The target was the bacterial transcription elongation factor GreA.

Target sequence: MSTEYLTKQGFKKLQDELDMLRNVRRKEIAERLREAAENSLGEFVEDPEFEAAKNEQSFVEGRIKELEILLANATLIEEHKGRRKSDVVEIGSKVTIQQGRRKPEEYMIVGAAEANPREGKISHESPLGSALLGKKEGDKADIDAPSGAFSVKITKVI

Starting binder sequence: GLTSDEQMRLYTREALEQAEDAVEMIAERMEETGNASEADKARFREAAGFVGEFRRRFDAGENVDASYRGLLRVPRELNKFI

Structure prediction before any mutation:
Amino acid sequence: MSTEYLTKQGFKKLQDELDMLRNVRRKEIAERLREAAENSLGEFVEDPEFEAAKNEQSFVEGRIKELEILLANATLIEEHKGRRKSDVVEIGSKVTIQQGRRKPEEYMIVGAAEANPREGKISHESPLGSALLGKKEGDKADIDAPSGAFSVKITKVI
Amino acid sequence: GLTSDEQMRLYTREALEQAEDAVEMIAERMEETGNASEADKARFREAAGFVGEFRRRFDAGENVDASYRGLLRVPRELNKFI
Repeated sequence: MSTEYLTKQGFKKLQDELDMLRNVRRKEIAERLREAAENSLGEFVEDPEFEAAKNEQSFVEGRIKELEILLANATLIEEHKGRRKSDVVEIGSKVTIQQGRRKPEEYMIVGAAEANPREGKISHESPLGSALLGKKEGDKADIDAPSGAFSVKITKVI
Repeated sequence: GLTSDEQMRLYTREALEQAEDAVEMIAERMEETGNASEADKARFREAAGFVGEFRRRFDAGENVDASYRGLLRVPRELNKFI
């Protein structure tokens, strides 16, 4: 049983998807299956519409189960406003890193389900994210990732 | 409001864009480091190929619902590269 770390916004987004699948999509597919069974040409004729509905049912039920488990094991990430009592990097921290002479990069450490490079969100499970956890402002972190090895300095934690 | 089909398409488009962003970030990182192994490059190209084919099918209007769960797993695989 693993913990999923989600922001409040991320939790709501996944809950909305689950609600739509449970309350709307599942029912629509059940009706399609019922109609296909009533319109069967006979037990010896394959029904492409019935098979398509069965495939979609499998997808929807699988996704519902994934979301139910994910949300049941979710821990909400607390967001911090400005200065922190501790400068230790943890899940939910915003971390500024400096790699050599490159422009500083800012990342928020999040759960795998919310990782989004465009938004500056990296997973705590990634090589970069895991190397930053537990570090403090001023520390160096060495990252050994499949995309290549590099080192960074942590210049700010909030 | 939106139909359930329209909502699924929006969820799918967002997941696809996130996967594409991850592919781009990793490609840039591999170029910058210059020291990724050939095995890791091959694994990355396989994942990037899946995302590209998904984009083609999605833009062509093909039904990709059965592939949606597979698409959602791609960011986790790609996060191992970062």

All structures and binding effects described here are computed predictions, not measurements.

The first trial changed the binder from D to Y at position 5, E to W at 14, M to Q at 30 and A to L at 36. Predicted association was strongly disfavored relative to the parent, the best design so far. D5 and E14 had formed salt bridges with target R25 and K13, which uncharged aromatics cannot replace, while M30 and A36 had rested against target S147. No reliable complex emerged, and no single edit could be blamed.

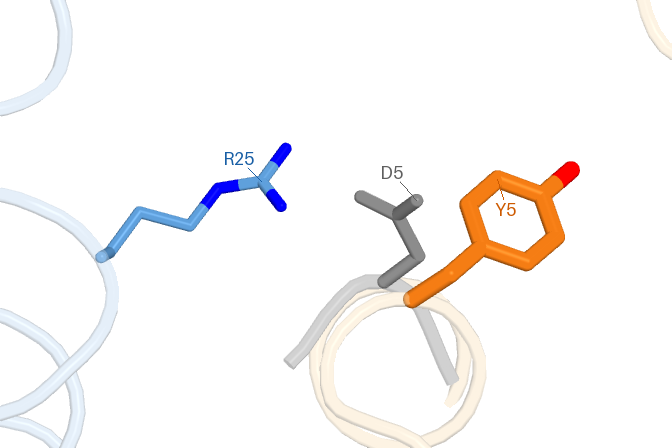
D to Y at position 5 near target R25, overlaid on the earlier pose, with the old side chain gray, the new one orange and target residues blue. Each close-up shows one of several predicted models, with close polar atoms joined by dashes; the text follows the consensus of the predictions, so the two can differ.

Trial 2 changed Q to E at position 18, S to F at 67 and Y to F at 68. The variant was predicted to bind more strongly and became the parent. Position 18 lost its contact with target N116, position 67 still made no lasting contact, and the ring at 68 stayed against target F59. The first helix gained contacts with target V24 and lost bonds to R25, but nothing clearly explained the improvement.

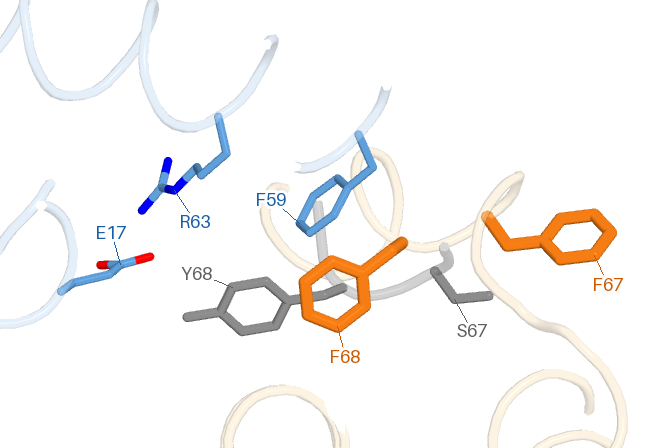
Y to F at position 68 and S to F at 67, with target E17, F59 and R63.

Trial 3 changed E to L at position 24 and E to M at 28, both in the first helix. The variant was expected to lose affinity. E28 had formed a salt bridge with target R118, which E24 had grazed, and neither replacement held a contact. Removing two acids near an arginine was a plausible cost, although binder D21 took up a bridge to it.

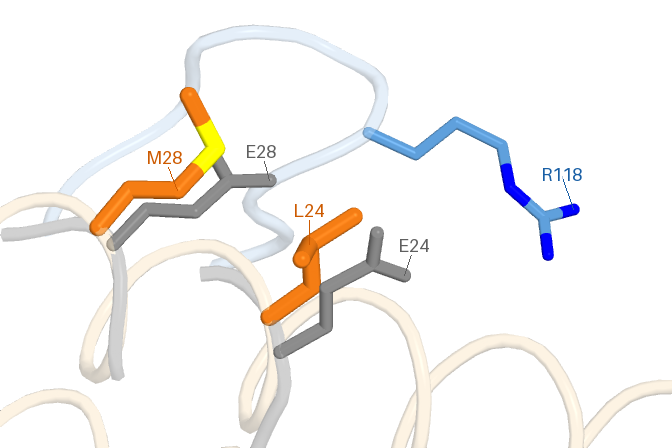
E to M at position 28 and E to L at 24, with target R118.

Trial 4 changed D to P at position 5 and R to Q at 29. In the model, the pair seemed to hurt binding. R29 had made a salt bridge with target E105 and a hydrogen bond with Y107, whereas glutamine reached target R102, S147 and F150. Proline removed an acid near target E28 and E56 but may have strained the first helix.

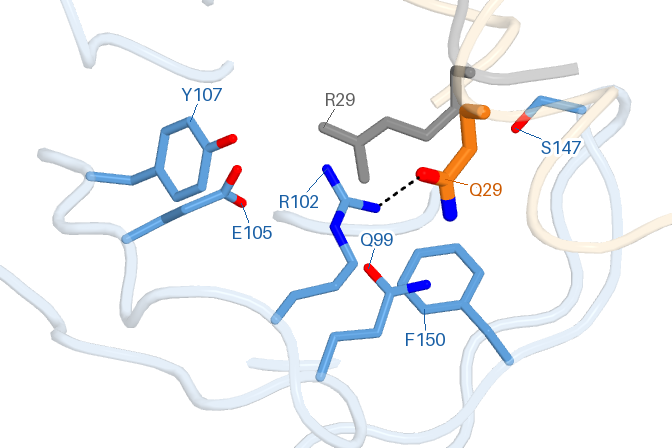
R to Q at position 29, with target R102, E105, Y107, S147 and F150.

Trial 5 changed Y to F at position 11, A to L at 36, D to N at 40 and R to F at 76. Predicted affinity fell sharply, leaving no dependable pose. Y11 had lain against target M20 and L21 and hydrogen-bonded to E17, a bond phenylalanine cannot make. A36, D40 and R76 had touched target S147, P146 and A112, respectively, so several sites may have suffered.

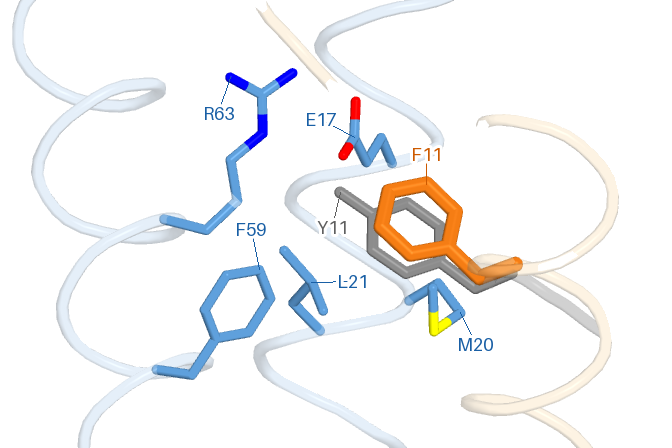
Y to F at position 11, with target E17, M20 and L21.

Trial 6 changed L to F at position 2, Q to H at 7, E to K at 32 and F to Y at 68. The variant was predicted to bind about as well as the parent, which was retained. Position 32 exchanged a salt bridge with target R102 for a like-charge approach, while Y68 gained a hydrogen bond to target E17. F2 lost a backbone bond to target K27, and H7 met target M20 instead of V24. Gains and losses may have canceled.

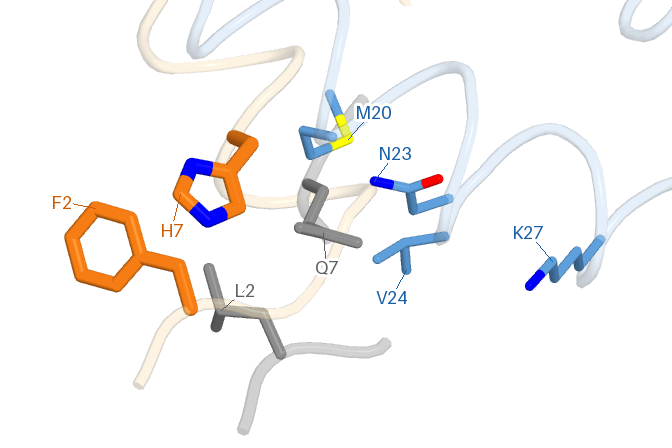
Q to H at position 7 and L to F at 2, with target M20, V24 and K27.

Trial 7 changed S to M at position 4, K to V at 80 and I to A at 82. Computed association was less favorable than the parent's. M4 reached target V24 but lacked the serine's hydrogen bond to target E28. At the other end of the binder, V80 remained marginal, and A82 kept its backbone bond to target L128 but no longer reached P117. Either loss could have contributed.

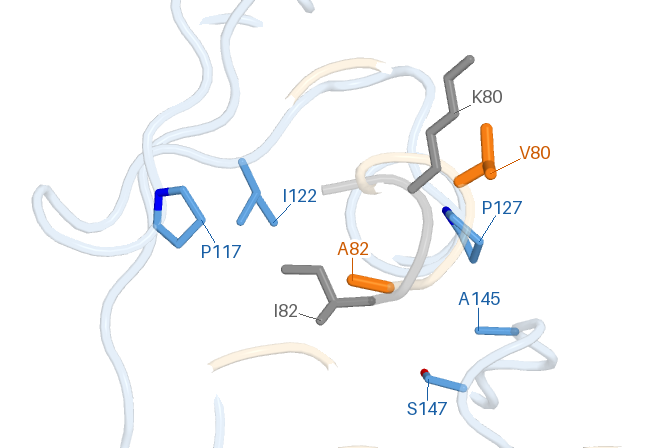
I to A at position 82 and K to V at 80, with target P117 and P127.

Trial 8 changed E to I at position 24, M to Q at 30 and D to I at 40. The variant was modeled as a much weaker binder, without a trustworthy pose. E24 had only brushed target R118, but M30 and D40 had sat against the target loop at S147 and P146. Disturbing two neighboring contacts together may have unseated this region.

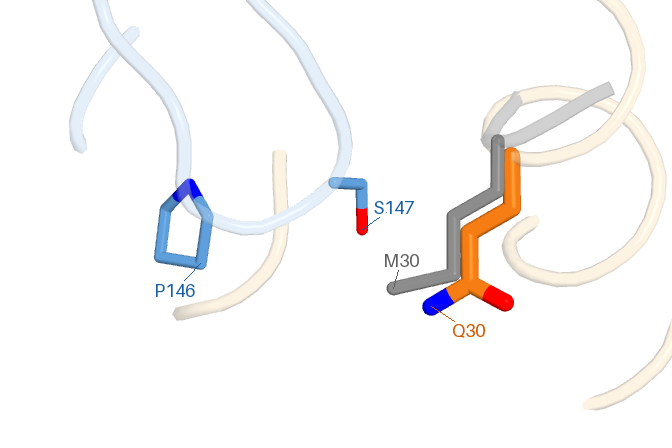
M to Q at position 30, with target P146 and S147.

Trial 9 changed L to P at position 2, A to S at 36, D to Y at 40 and F to I at 81. The variant was expected to lose much of its affinity, and its placement became uncertain. L2 had made a backbone bond to target K27. The other three had all met target P146 or S147, with F81 lying against the proline and bonding to the serine through its backbone. This loop may have depended on a close steric fit.

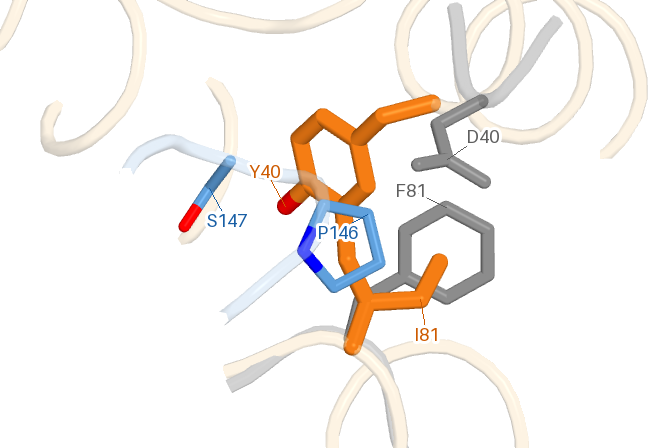
F to I at position 81 and D to Y at 40, with target P146 and S147.

Trial 10 changed P to H at position 75 and K to M at 80. These edits seemed to help predicted binding and were carried forward. K80 had scarcely reached the target, whereas the flexible, uncharged methionine settled against target E125 and S126. H75 only grazed target A115, but replacing proline may have steadied the third helix. Binder S4 and D5 also regained their bonds to target R25.

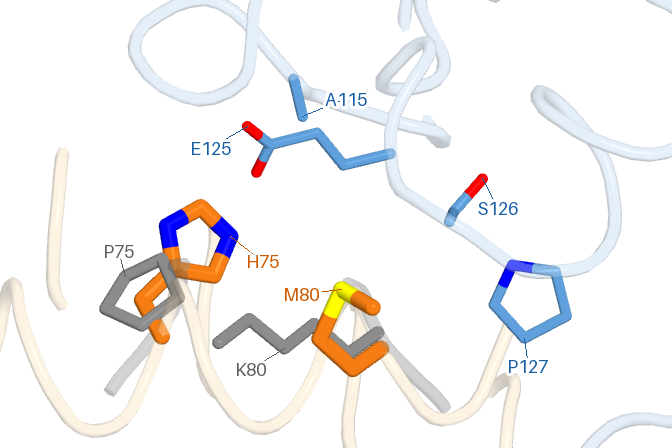
K to M at position 80 and P to H at 75, with target A115, E125 and S126.

Trial 11 changed I to V at position 26 and D to N at 65. Predicted affinity was essentially preserved, and the parent stayed. D65 had bridged to target R25 while lying close to the like charge of target E56. Asparagine gave up the bridge but hydrogen-bonded to E56, apparently an even trade. Position 26 remained at the fringe of target S147.

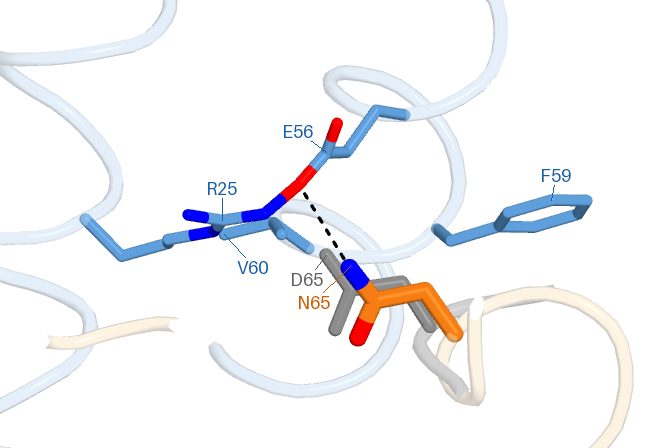
D to N at position 65, with target R25, E56 and F59.

Trial 12 changed I to D at position 26, T to D at 33 and H to F at 75. Predicted binding was far worse, with no credible pose. T33 had hydrogen-bonded to the backbone of target S147 and nestled against G148 and F150. Aspartate lacks threonine's hydroxyl and methyl groups and is costly to bury. Positions 26 and 75 had made little target contact, though an acid at 26 might have disturbed the binder's fold.

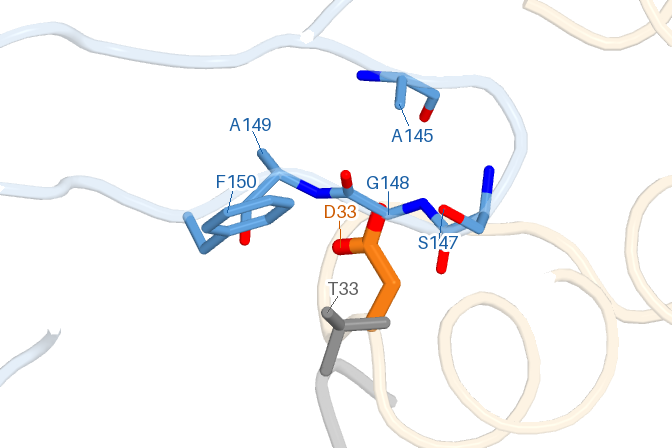
T to D at position 33, overlaid on the earlier pose, with target S147, G148 and F150.

Trial 13 changed R to N at position 29 and M to Q at 30. Association was disfavored in the prediction. R29 had extended along target S147 and F150, while the shorter asparagine only skimmed S147. Q30 kept its contact with that serine, so this edit did not by itself abolish the modeled complex. Lost reach at 29 was a plausible cause.

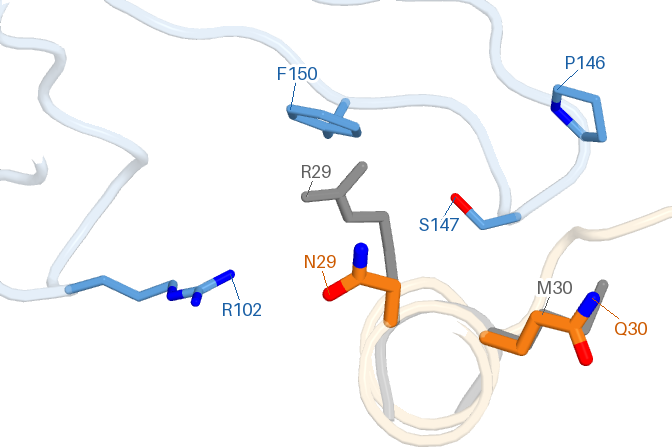
R to N at position 29 and M to Q at 30, with target S147 and F150.

Trial 14 changed S to E at position 4, D to A at 40 and N to H at 63. The variant was computed to be a weaker binder. S4 had hydrogen-bonded to target R25 and E28, and glutamate lost those bonds while placing a negative charge beside E28. H63 lost the asparagine's bond to target E56, while A40 still met target P146. The polar losses offered the likeliest explanation.

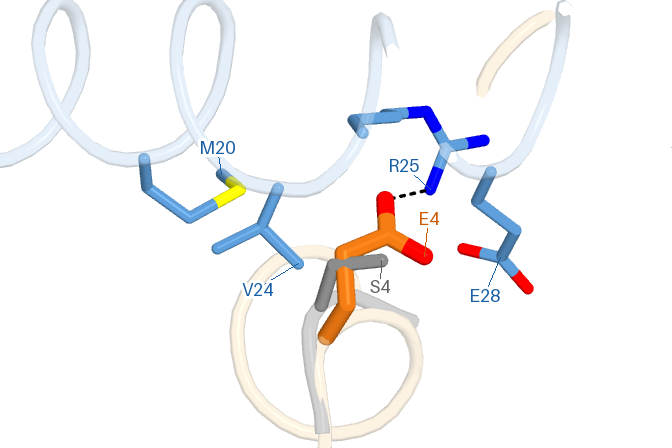
S to E at position 4, with target M20, V24, R25 and E28.

Trial 15 changed M to K at position 30 and N to M at 79. The variant was predicted to lose affinity. K30 still touched target S147, and M79 added target P117 to the existing A115 contact. Neither explained the decline directly, although binder R29 now lay near the like charge of target R102, and N63 lost its bond to target E56.

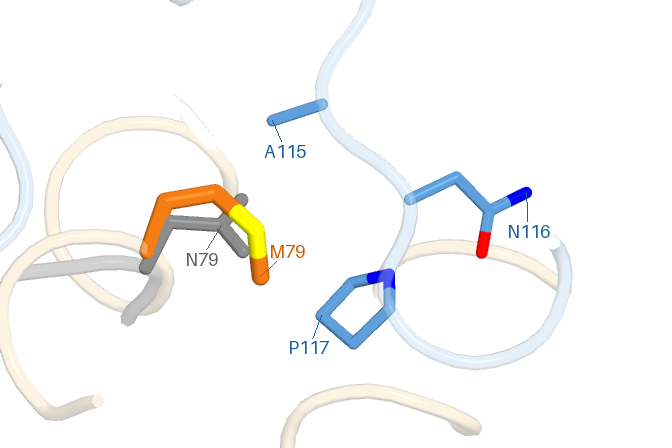
N to M at position 79, with target A115 and P117.

Trial 16 changed Q to K at position 7, L to V at 16, N to T at 35 and F to Y at 68. The combination seemed to help modeled binding and was kept. K7 stayed against target M20, V16 made no lasting contact, and T35 kept the bond to the backbone of target A149 while leaving G148. Y68 retained target R63 and added F59 and a hydrogen bond to E17. That bond had also appeared in trial 6 without a net gain, so tyrosine could not take sole credit.

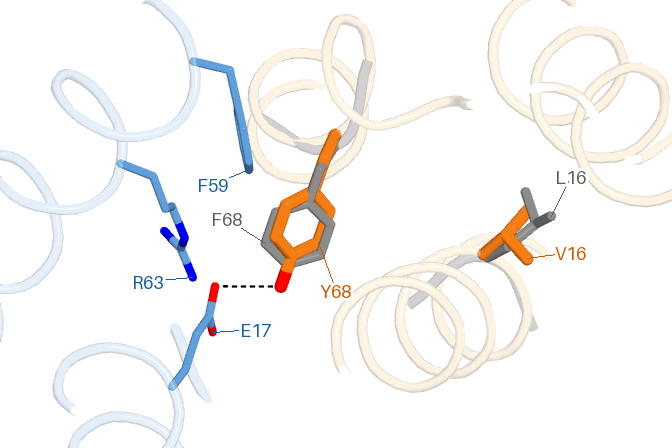
F to Y at position 68 and L to V at 16, with target E17, F59 and R63.

This design was the best overall, with a confidently modeled interface and far better predicted binding than the start.

Final binder sequence: GLTSDEKMRLYTREAVEEAEDAVEMIAERMEETGTASEADKARFREAAGFVGEFRRRFDAGENVDAFYRGLLRVHRELNMFI

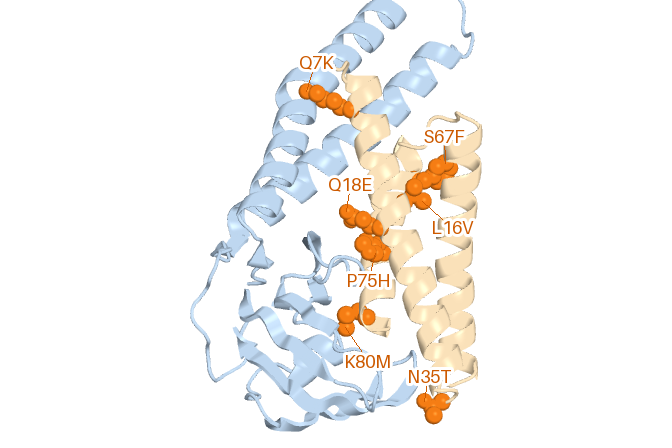
The whole final complex, with the target pale blue, the binder pale orange and side chains differing from the start as orange spheres.

The predictions favored a binder that covered two regions of GreA. On the target's helices, binder M8, Y11 and Y68 supplied nonpolar and aromatic surface against M20 and F59, with the Y68 hydroxyl reaching E17. Small, polar S4 and acidic D5 engaged target R25, and R69 paired with target E66. Along the target's loops, the favored binder side chains were a long R29, a hydroxyl-bearing T33, an aromatic F81 and nonpolar M30, M80 and I82.

Because edits came in groups, the cautions remained inferences. The predictions argued against shortening position 29, placing a large or acidic residue at 4, putting an acid at 33, stripping acids from around target R118, and reshaping several contacts with target P146 and S147 at once, especially through bulkier residues at binder positions 36 and 40.